A histidine in a loop just ahead of a short helix marks this site on the target, a Nudix hydrolase domain-containing protein from Actinomycetes.

Target sequence: MPDATERNLVRKVVGYVLRDDRLLVFTHDDVPLEEAGIQVPAGSIERGEEPRDAAAREVLEETGVETRVVKELGIEHYDISPSRPEIHERHFFQLEPADADLPERWAAGEFSPSGSGAGARWTCWWLPIEHGHVLSAGFGARLGQLDLGRG

Starting minibinder: SEARKLFEMNKEIEKEAYKNKTISRKEENILSEVYLMGVRAEEEGKISEEIAKEVALELLDIFELLSSLSEEDRKKGKERLKKLREELKEILAQ

Computed backbone of the complex, before any changes:
């Protein structure tokens, strides 16, 4: 069988948290926008974890927002090379906040144990869905599947 | 709406750029930044609706140039993107 030359398949989730036709996004505080872009919650599916549970967990971890999954939006594959020799199997979900009383902008991320602010930090905010094409790196792939309240 | 129509059009253009692999991740992010700067400039009243439409059309032209297999076209797209970004930065700084 092929060895070190094969790309690894990595299972990921991508969460579209929608409120009033606005999408939860974040931008890194300490990384230029051209390097990091505008992001949505995403992350790896853990061993033994259902994809929909991973989606809600990643949203909570990355933004502090508790959510529930509304709709499964399907799967897309994305080749993340040359950054890593991986192909991401992205499971997309539509979620909604469990509590609608959320700010328009808030800080999230991970502080360094030293308190220096060297950890990953970002600002969360709500992007009108008509501007969703601004998501890069294939993260907008399932925006067309969102349920925007139309019958 | 006009916005949803633009969203769908940009999604189709993104598929083509992805297929050709001519636009870098960094360029995608700059295009996104400039788009949102244009939206913000109009919302803040710093440019008229007519100028905002011209910005949107310029971005579509830039995207087409950056998606081109022609090195000359891509170079033109990069120069126009840089110029538009600087103009919007100045407008938003006022």
């Amino acid at each position: 069988m092929p060895d070190a030359t094969e790309r690894n398949l990595v299972r990921k989730v991508v969460g579209y948290v929608l409120r009033d036709d606005r999408l939860l996004v974040f931008t890194h505080d300490d990384v230029p926008l051209e390097e990091a872009g505008i992001q949505v919650p995403a992350g790896s599916i853990e061993r033994g974890e259902e994809p929909r549970d991973a989606a809600a967990r990643e949203v909570l971890e990355e933004t502090g927002v508790e959510t529930r999954v509304v709709k499964e939006l399907g799967i897309e594959h994305y080749d993340i090379s040359p950054s890593r020799p991986e192909i991401h199997e992205r499971h997309f979900f539509q979620l909604e906040p469990a509590d609608a009383d959320l700010p328009e902008r808030w800080a999230a991320g991970e502080f360094s144990p030293s308190g220096s602010g060297a950890g990953a930090r970002w600002t969360c905010w709500w992007l009108p869905i008509e501007h969703g094409h601004v998501l890069s790196a294939g993260f907008g792939a399932r925006l067309g599947q969102l349920d925007l309240g139309r019958g | 709406s006009e916005a949803r129509k633009l969203f769908e059009m940009n999604k189709e253009i993104e598929k083509e750029a992805y297929k050709n692999k001519t636009i870098s991740r960094k360029e995608e992010n700059i295009l996104s930044e400039v788009y949102l700067m244009g939206v913000r400039a109009e919302e803040e009243g710093k440019i008229s609706e007519e100028i905002a439409k011209e910005v949107a059309l310029e971005l579509l032209d830039i995207f087409e140039l950056l998606s081109s297999l022609s090195e000359e076209d891509r170079k033109k797209g990069k120069e126009r993107l840089k110029k538009l970004r600087e103009e919007l930065k100045e407008i938003l700084a006022q």

That histidine is the target's H131. The binder's helix 2 runs from it past the target's V134 and S136 to the acidic E34 and E35, while helix 1 lies alongside. Every structure and outcome here is a computational prediction, and none has been confirmed by experiment. Mutations are always in the binder, each set being made on the working design, the best so far.

## Trial 1: R25L, A56P, E64M

R25, on helix 2, hydrogen-bonds to the target's Y78 and rests against its A137. A56 and E64, on helix 3, make no lasting contact with the target.

Predicted affinity improves, and this becomes the working design. L25 gives up Y78 but keeps A137, while P56 and M64 stay clear. Leucine may suit the small nonpolar alanine better than arginine does, though any of the mutations could be responsible.

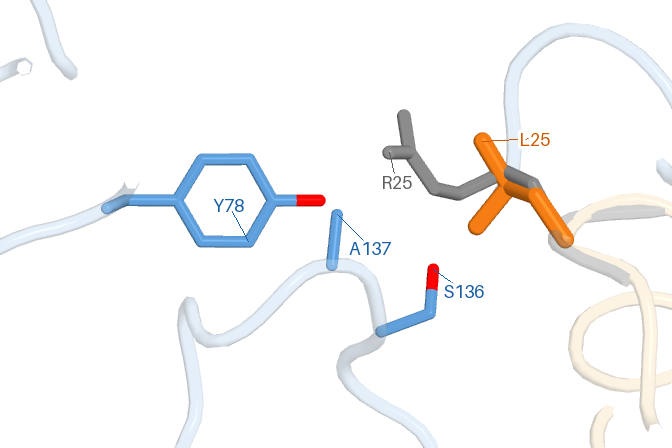
R25L beside the target's Y78, S136 and A137, with the old side chain gray, the new one orange and target residues blue. Dashes in these pictures mark polar contacts in a single prediction; a bond that most other predictions lack is treated as absent in the text.

## Trial 2: E14D, L36Q

E14, on helix 1, grazes the target's L135. L36, on helix 2, leans on the target's V134.

With both in place, the binder is expected to bind far worse. No reliable pose emerges. Putting a polar amide against valine is a plausible cause, although the shorter acid at 14 may contribute.

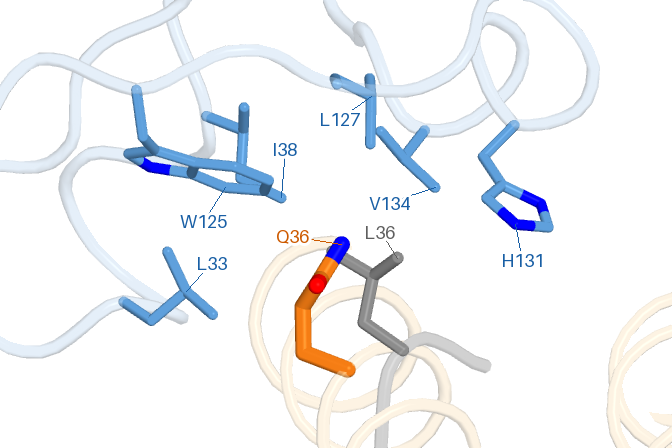
L36Q laid onto the earlier pose, among the target's L33, I38, W125, L127, H131 and V134.

## Trial 3: Y18G, K26R, V39Y

Y18, on helix 1, hydrogen-bonds to the backbone of the target's A137. On helix 2, K26 touches the target's E34 and forms a salt bridge with its E35, and V39 meets its H131.

For this set, predicted binding is lower. R26 pairs with both glutamates and Y39 still meets H131, but G18 loses contact. The missing tyrosine, and glycine's tendency to loosen a helix, may outweigh the added charge pairing.

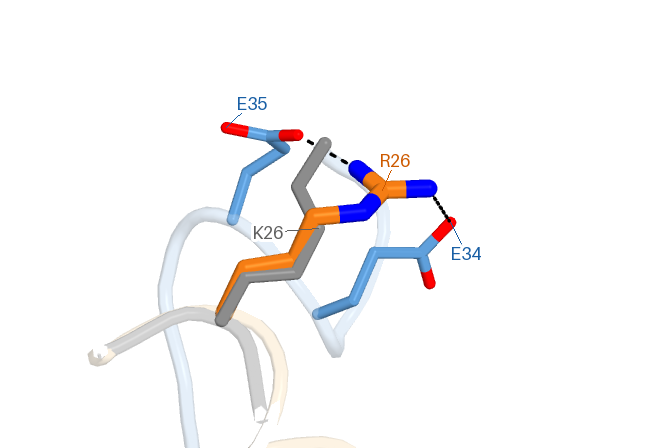
K26R with the target's E34 and E35.

## Trial 4: A3N, L25I, S32R

A3, early in helix 1, touches the target's E130, and L25 touches its A137. S32, midway along helix 2, sits against the target's V134 and hydrogen-bonds to its backbone.

The variant falls far below the working design in predicted binding. Its placement becomes uncertain. S32R is the natural suspect, since arginine is unlikely to fit where a small hydroxyl approaches the backbone so closely.

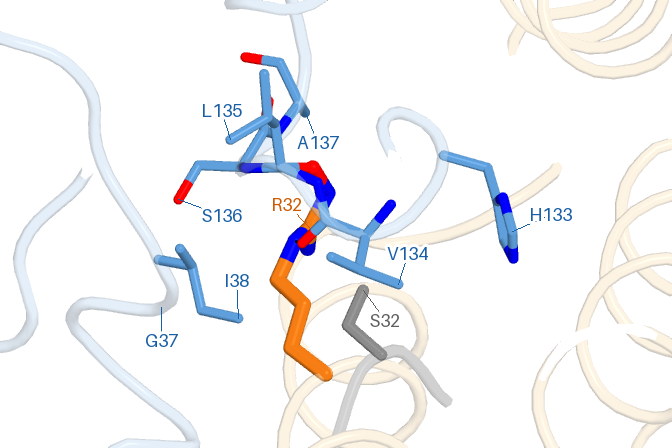
S32R near the target's G37, I38 and H133 to A137.

## Trial 5: R4A, E14P

Both positions are on helix 1, where R4 has no persistent target contact and E14 only brushes the target's L135.

Predicted affinity is essentially unaltered, and the working design stays. A4 skims the target's E130, H131 and H133, P14 makes no contact, and the binder's E28 leaves the target's S136. Tolerance of proline suggests that this pose depends little on E14.

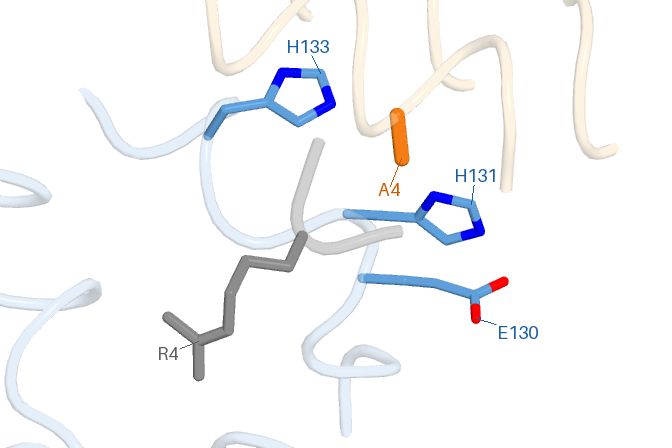
R4A by the target's E130, H131 and H133, with the old binder laid onto the new pose.

## Trial 6: F7Y, S32E, E33P

F7, on helix 1, lies against the target's H133, and S32 bonds to the backbone of its V134. The binder's E33, on helix 2, touches the target's L33 and sits near the like charge of its E34.

The mutated binder is predicted to bind far worse. It finds no dependable position. Any relief from charge repulsion is probably swamped by a mid-helix proline and another enlargement of S32; the effect of F7Y cannot be separated.

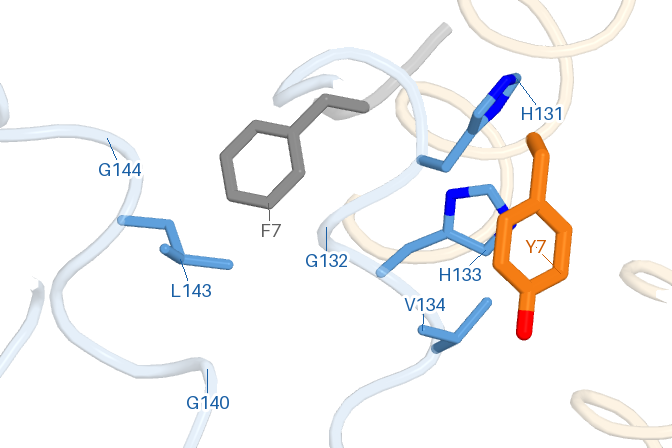
F7Y laid onto the earlier pose, near the target's H131 to V134, G140, L143 and G144.

## Trial 7: E14Y, K26E, E50K

E14 lightly touches the target's L135, K26 pairs with its E35, and E50, on helix 3, is off the interface.

For these mutations, computed binding is much lower. The complex is no longer modelled with confidence. K26E puts an acid beside the target's E34 and E35, so repulsion is the likeliest explanation.

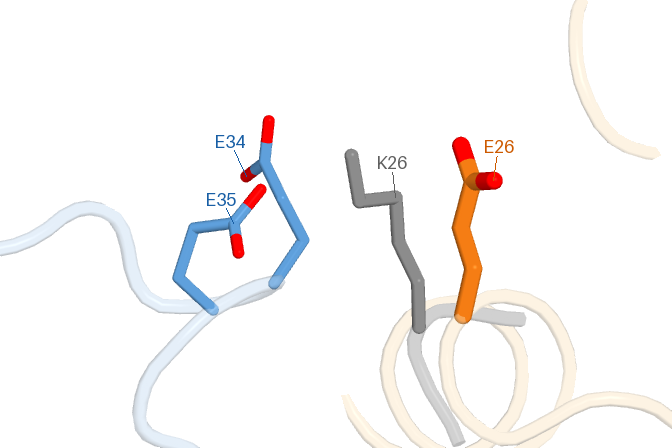
K26E laid onto the earlier pose, facing the target's E34 and E35.

## Trial 8: N10R, E14V, E28Q

N10, on helix 1, touches and hydrogen-bonds to the target's H133. E14 skims the target's L135, and E28, on helix 2, rests on its S136.

The variant roughly matches the working design in predicted binding and is not adopted. R10 keeps touching H133 without the hydrogen bond, while V14 and Q28 lose contact. These interactions appear dispensable in this pose.

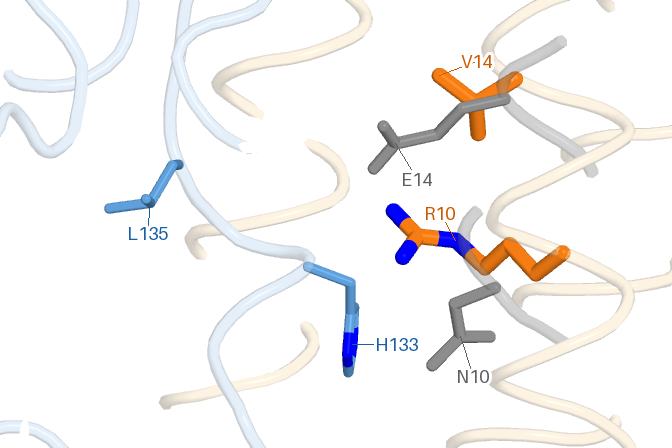
N10R and E14V with the target's H133 and L135.

## Trial 9: I30M, L36P

Within helix 2, I30 contacts the target's E34 and L36 contacts its V134.

Predicted affinity is severely compromised. No trustworthy pose remains. Proline removes leucine's reach and probably distorts the main binding helix, making it a stronger suspect than methionine at 30.

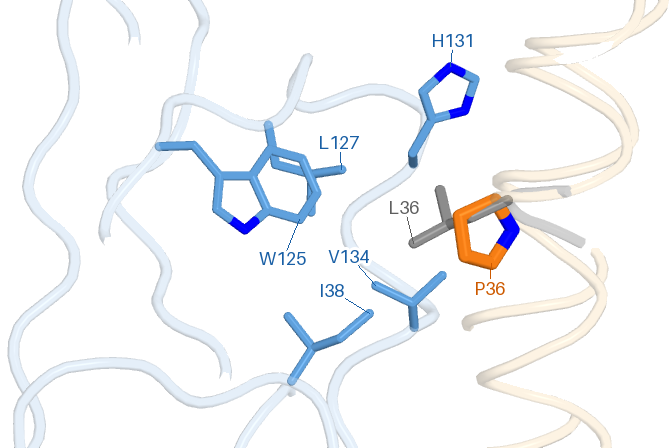
L36P laid onto the earlier pose, by the target's I38, W125, L127, H131 and V134.

## Trial 10: R4Y, K26L, S32R

R4 has no regular partner on the target. K26 forms its salt bridge with the target's E35, and S32 nestles against the target's V134.

With these in place, the binder is expected to bind much more weakly. The docking is unresolved. S32R recurs from trial 4, consistent with crowding, but losing the charge at 26 could also account for the result.

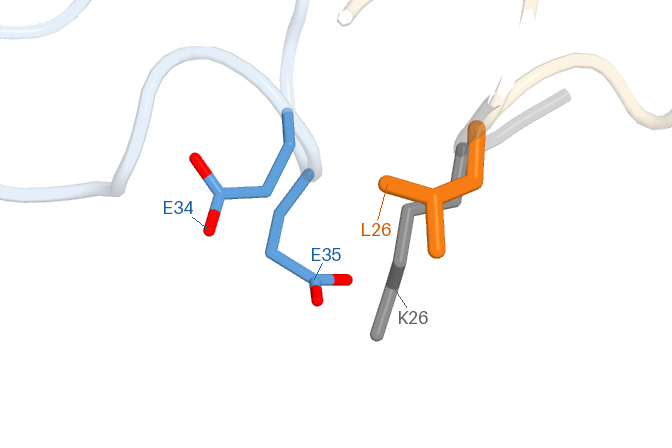
K26L laid onto the earlier pose, beside the target's E34 and E35.

## Trial 11: N29G, Y35E, V39I

On helix 2, N29 hydrogen-bonds to the target's S136 and E34 backbone and touches its G37. Y35 hydrogen-bonds to the target's H131 and covers its H133 and V134, while V39 also meets H131.

For this combination, predicted binding drops sharply. The binder cannot be placed reliably. V39I is conservative, so the likelier cause is losing the asparagine's hydrogen bonds together with the tyrosine's broad surface.

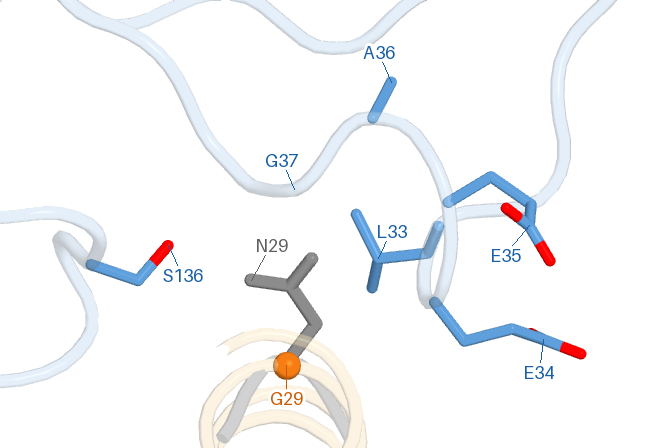
N29G laid onto the earlier pose, near the target's L33 to G37 and S136.

## Trial 12: E14L, K26A

E14 makes glancing contact with the target's L135, and K26 reaches its E34 and E35.

The variant greatly underperforms the working design in modelled binding. No convincing pose is found. Since position 14 has accepted valine and proline, the lost charge at 26 is the better explanation. Among its replacements, only arginine has appeared in a variant that keeps a pose.

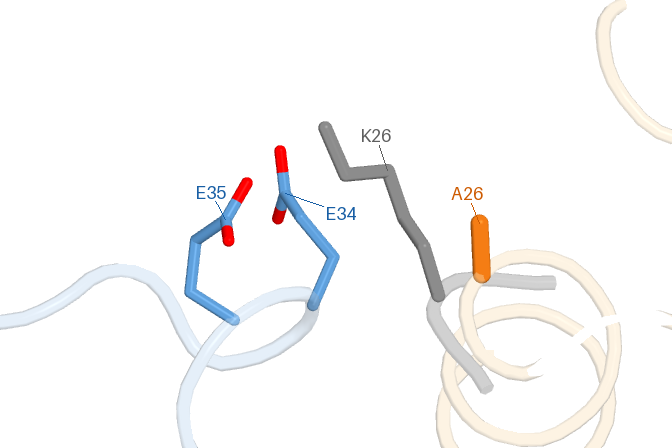
K26A laid onto the earlier pose, opposite the target's E34 and E35.

## Trial 13: N10E, L36R

N10 hydrogen-bonds to the target's H133, and L36 sits against its V134.

Predicted affinity falls steeply. The arrangement of the chains is uncertain. N10's hydrogen bond was expendable in trial 8, whereas glutamine, proline and arginine at 36 all accompany large losses, suggesting a need for a nonpolar, helix-friendly residue there.

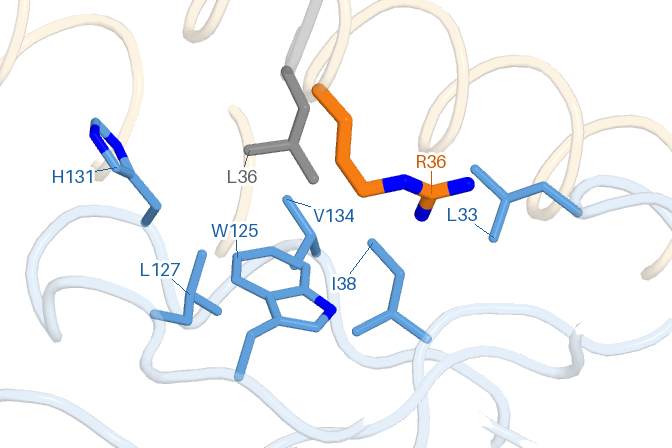
L36R laid onto the earlier pose, among the target's L33, I38, W125, L127, H131 and V134.

## Trial 14: K11E, L25V, Y35D

K11, on helix 1, brushes the target's H133, L135, G140 and A141. L25 touches the target's A137, and Y35 spans its H131, H133 and V134.

With this set, the binder is predicted to bind worse. E11 settles against A141, V25 keeps A137, and D35 hydrogen-bonds to both histidines. The binder's R4 and E28 gain bonds to the target backbone, but its L36 loses V134. The new polar contacts may not repay the lost nonpolar packing.

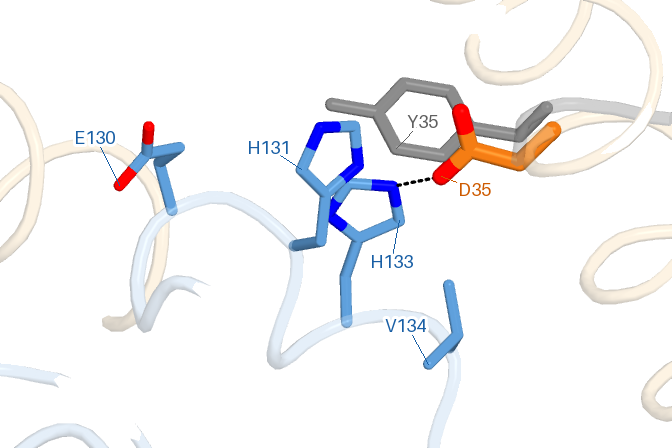
Y35D with the target's E130, H131, H133 and V134.

## Trial 15: N10Y, E14Y

These positions lie a turn apart on helix 1, with N10 bonded to the target's H133 and E14 just reaching its L135.

For the pair, predicted binding is much higher, and the variant becomes the working design. Y10 has no consistent contact and Y14 only grazes H133, so their own contacts do not explain the gain.

Elsewhere, the binder's K11 and Y18 bond to the backbones of the target's E130 and G138 respectively. Its K15 meets H133, and its E28 leaves the target's S136. The rings may change how helix 1 sits. E14Y also appeared in trial 7, which strengthens the suspicion of K26E there.

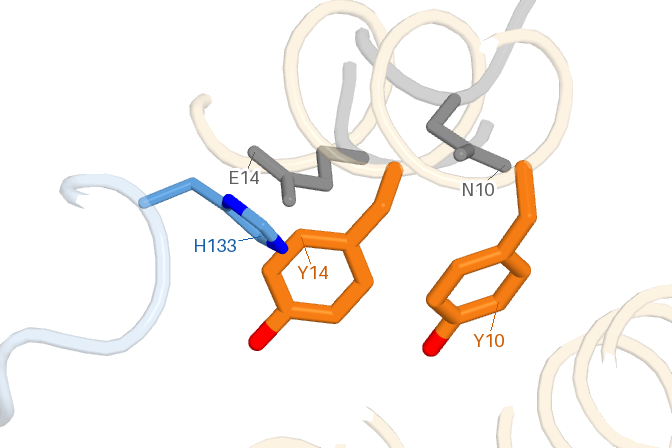
E14Y and N10Y near the target's H133, with the old binder laid onto the new pose.

## Trial 16: A3Q, L25K, L69G

A3 is now clear of the target, as is L69, in a binder loop. L25 still rests on the target's A137.

The variant trails the working design badly in predicted binding. The pose shifts, and K25 leaves A137 to skim the target's E34, E35 and S136. Q3 and G69 make no contact.

The binder's Y14, Y18 and K21 engage the target's H133, Y78 and D79 respectively, but Y18 loses its G138 bond and L36 loses the target's L127. As in trial 1, a charged side chain may suit position 25 less than leucine, though glycine could also loosen the fold.

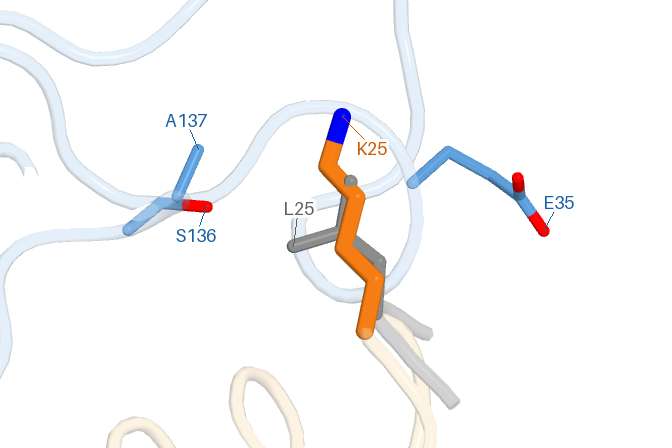
L25K with the target's E35, S136 and A137.

## Trial 17: A3E, V34I, L81M

The binder's A3 on helix 1, V34 on helix 2 and L81 on helix 4 all lack stable target contacts.

Predicted affinity improves, and the mutations are kept. The pose shifts, with E3 touching the target's L148 and forming a salt bridge with its R150. The binder's L6 gains the target's I129 and E130, and its F7 gains G144, while K11 and K15 release H133 and K11 loses its E130 bond.

The salt bridge is a plausible cause, but I34 and M81, still off the interface, could act through the fold.

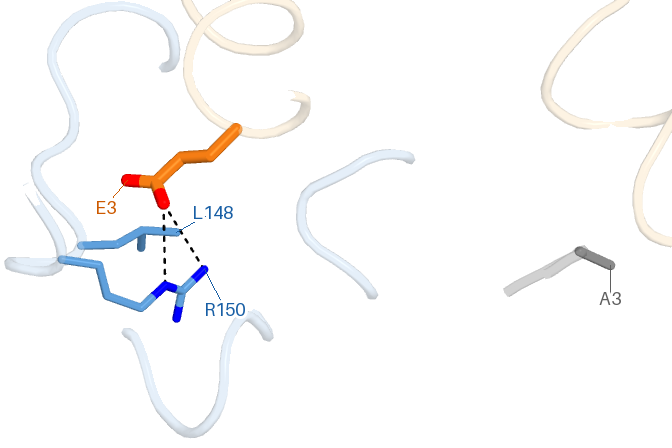
A3E by the target's L148 and R150, with the old binder laid onto the new pose.

## The final design

The trial 17 variant is the best overall, with a confidently modelled interface and far better predicted binding than the start. It carries A3E, N10Y, E14Y, R25L, V34I, A56P, E64M and L81M.

Final sequence: SEERKLFEMYKEIYKEAYKNKTISLKEENILSEIYLMGVRAEEEGKISEEIAKEVPLELLDIFMLLSSLSEEDRKKGKERMKKLREELKEILAQ

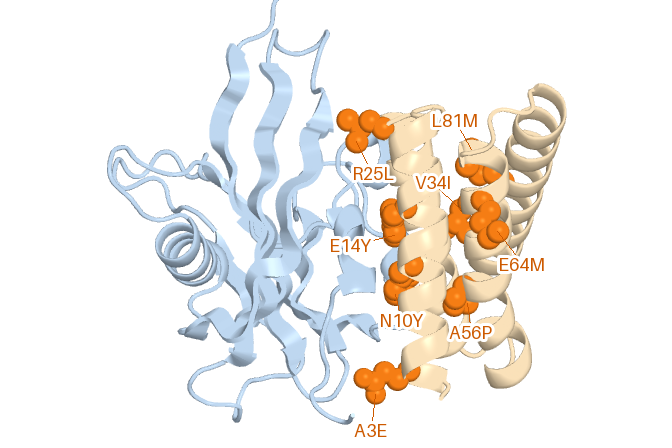
The final complex, with the target pale blue, the binder pale orange and side chains that differ from the start as orange spheres.

## What the target wants

The predictions favor a helix 2 that combines close polar contacts with nonpolar packing. It needs a small S32 to bond to the backbone of the target's I38 and V134, and N29 to bond to the target's E34, G37 and S136. An aromatic Y35 covers the target's W125, L127, H131 and V134. Leucines suit position 36, against the target's L33, I38 and W125, and position 25, against its A137.

On helix 1, they favor tyrosines at 10, 14 and 18 and an acid at 3, facing the target's R150. In the final pose, Y10 bonds to the backbone of the target's I129, E130 and G132, while Y14 and Y18 lie against its A141. On helix 3, P56 now meets the target's H131 and H133.

A positive charge at 26 also looks worth keeping near the target's acidic pair, although in the final pose the salt bridge to E34 comes from the binder's R85.

The predictions argue against bulk at 32, polar residues at 36, acids at 26 or 35, lysine at 25 and proline within helix 2. No mutation was tested alone, so each of these preferences is an inference from combinations.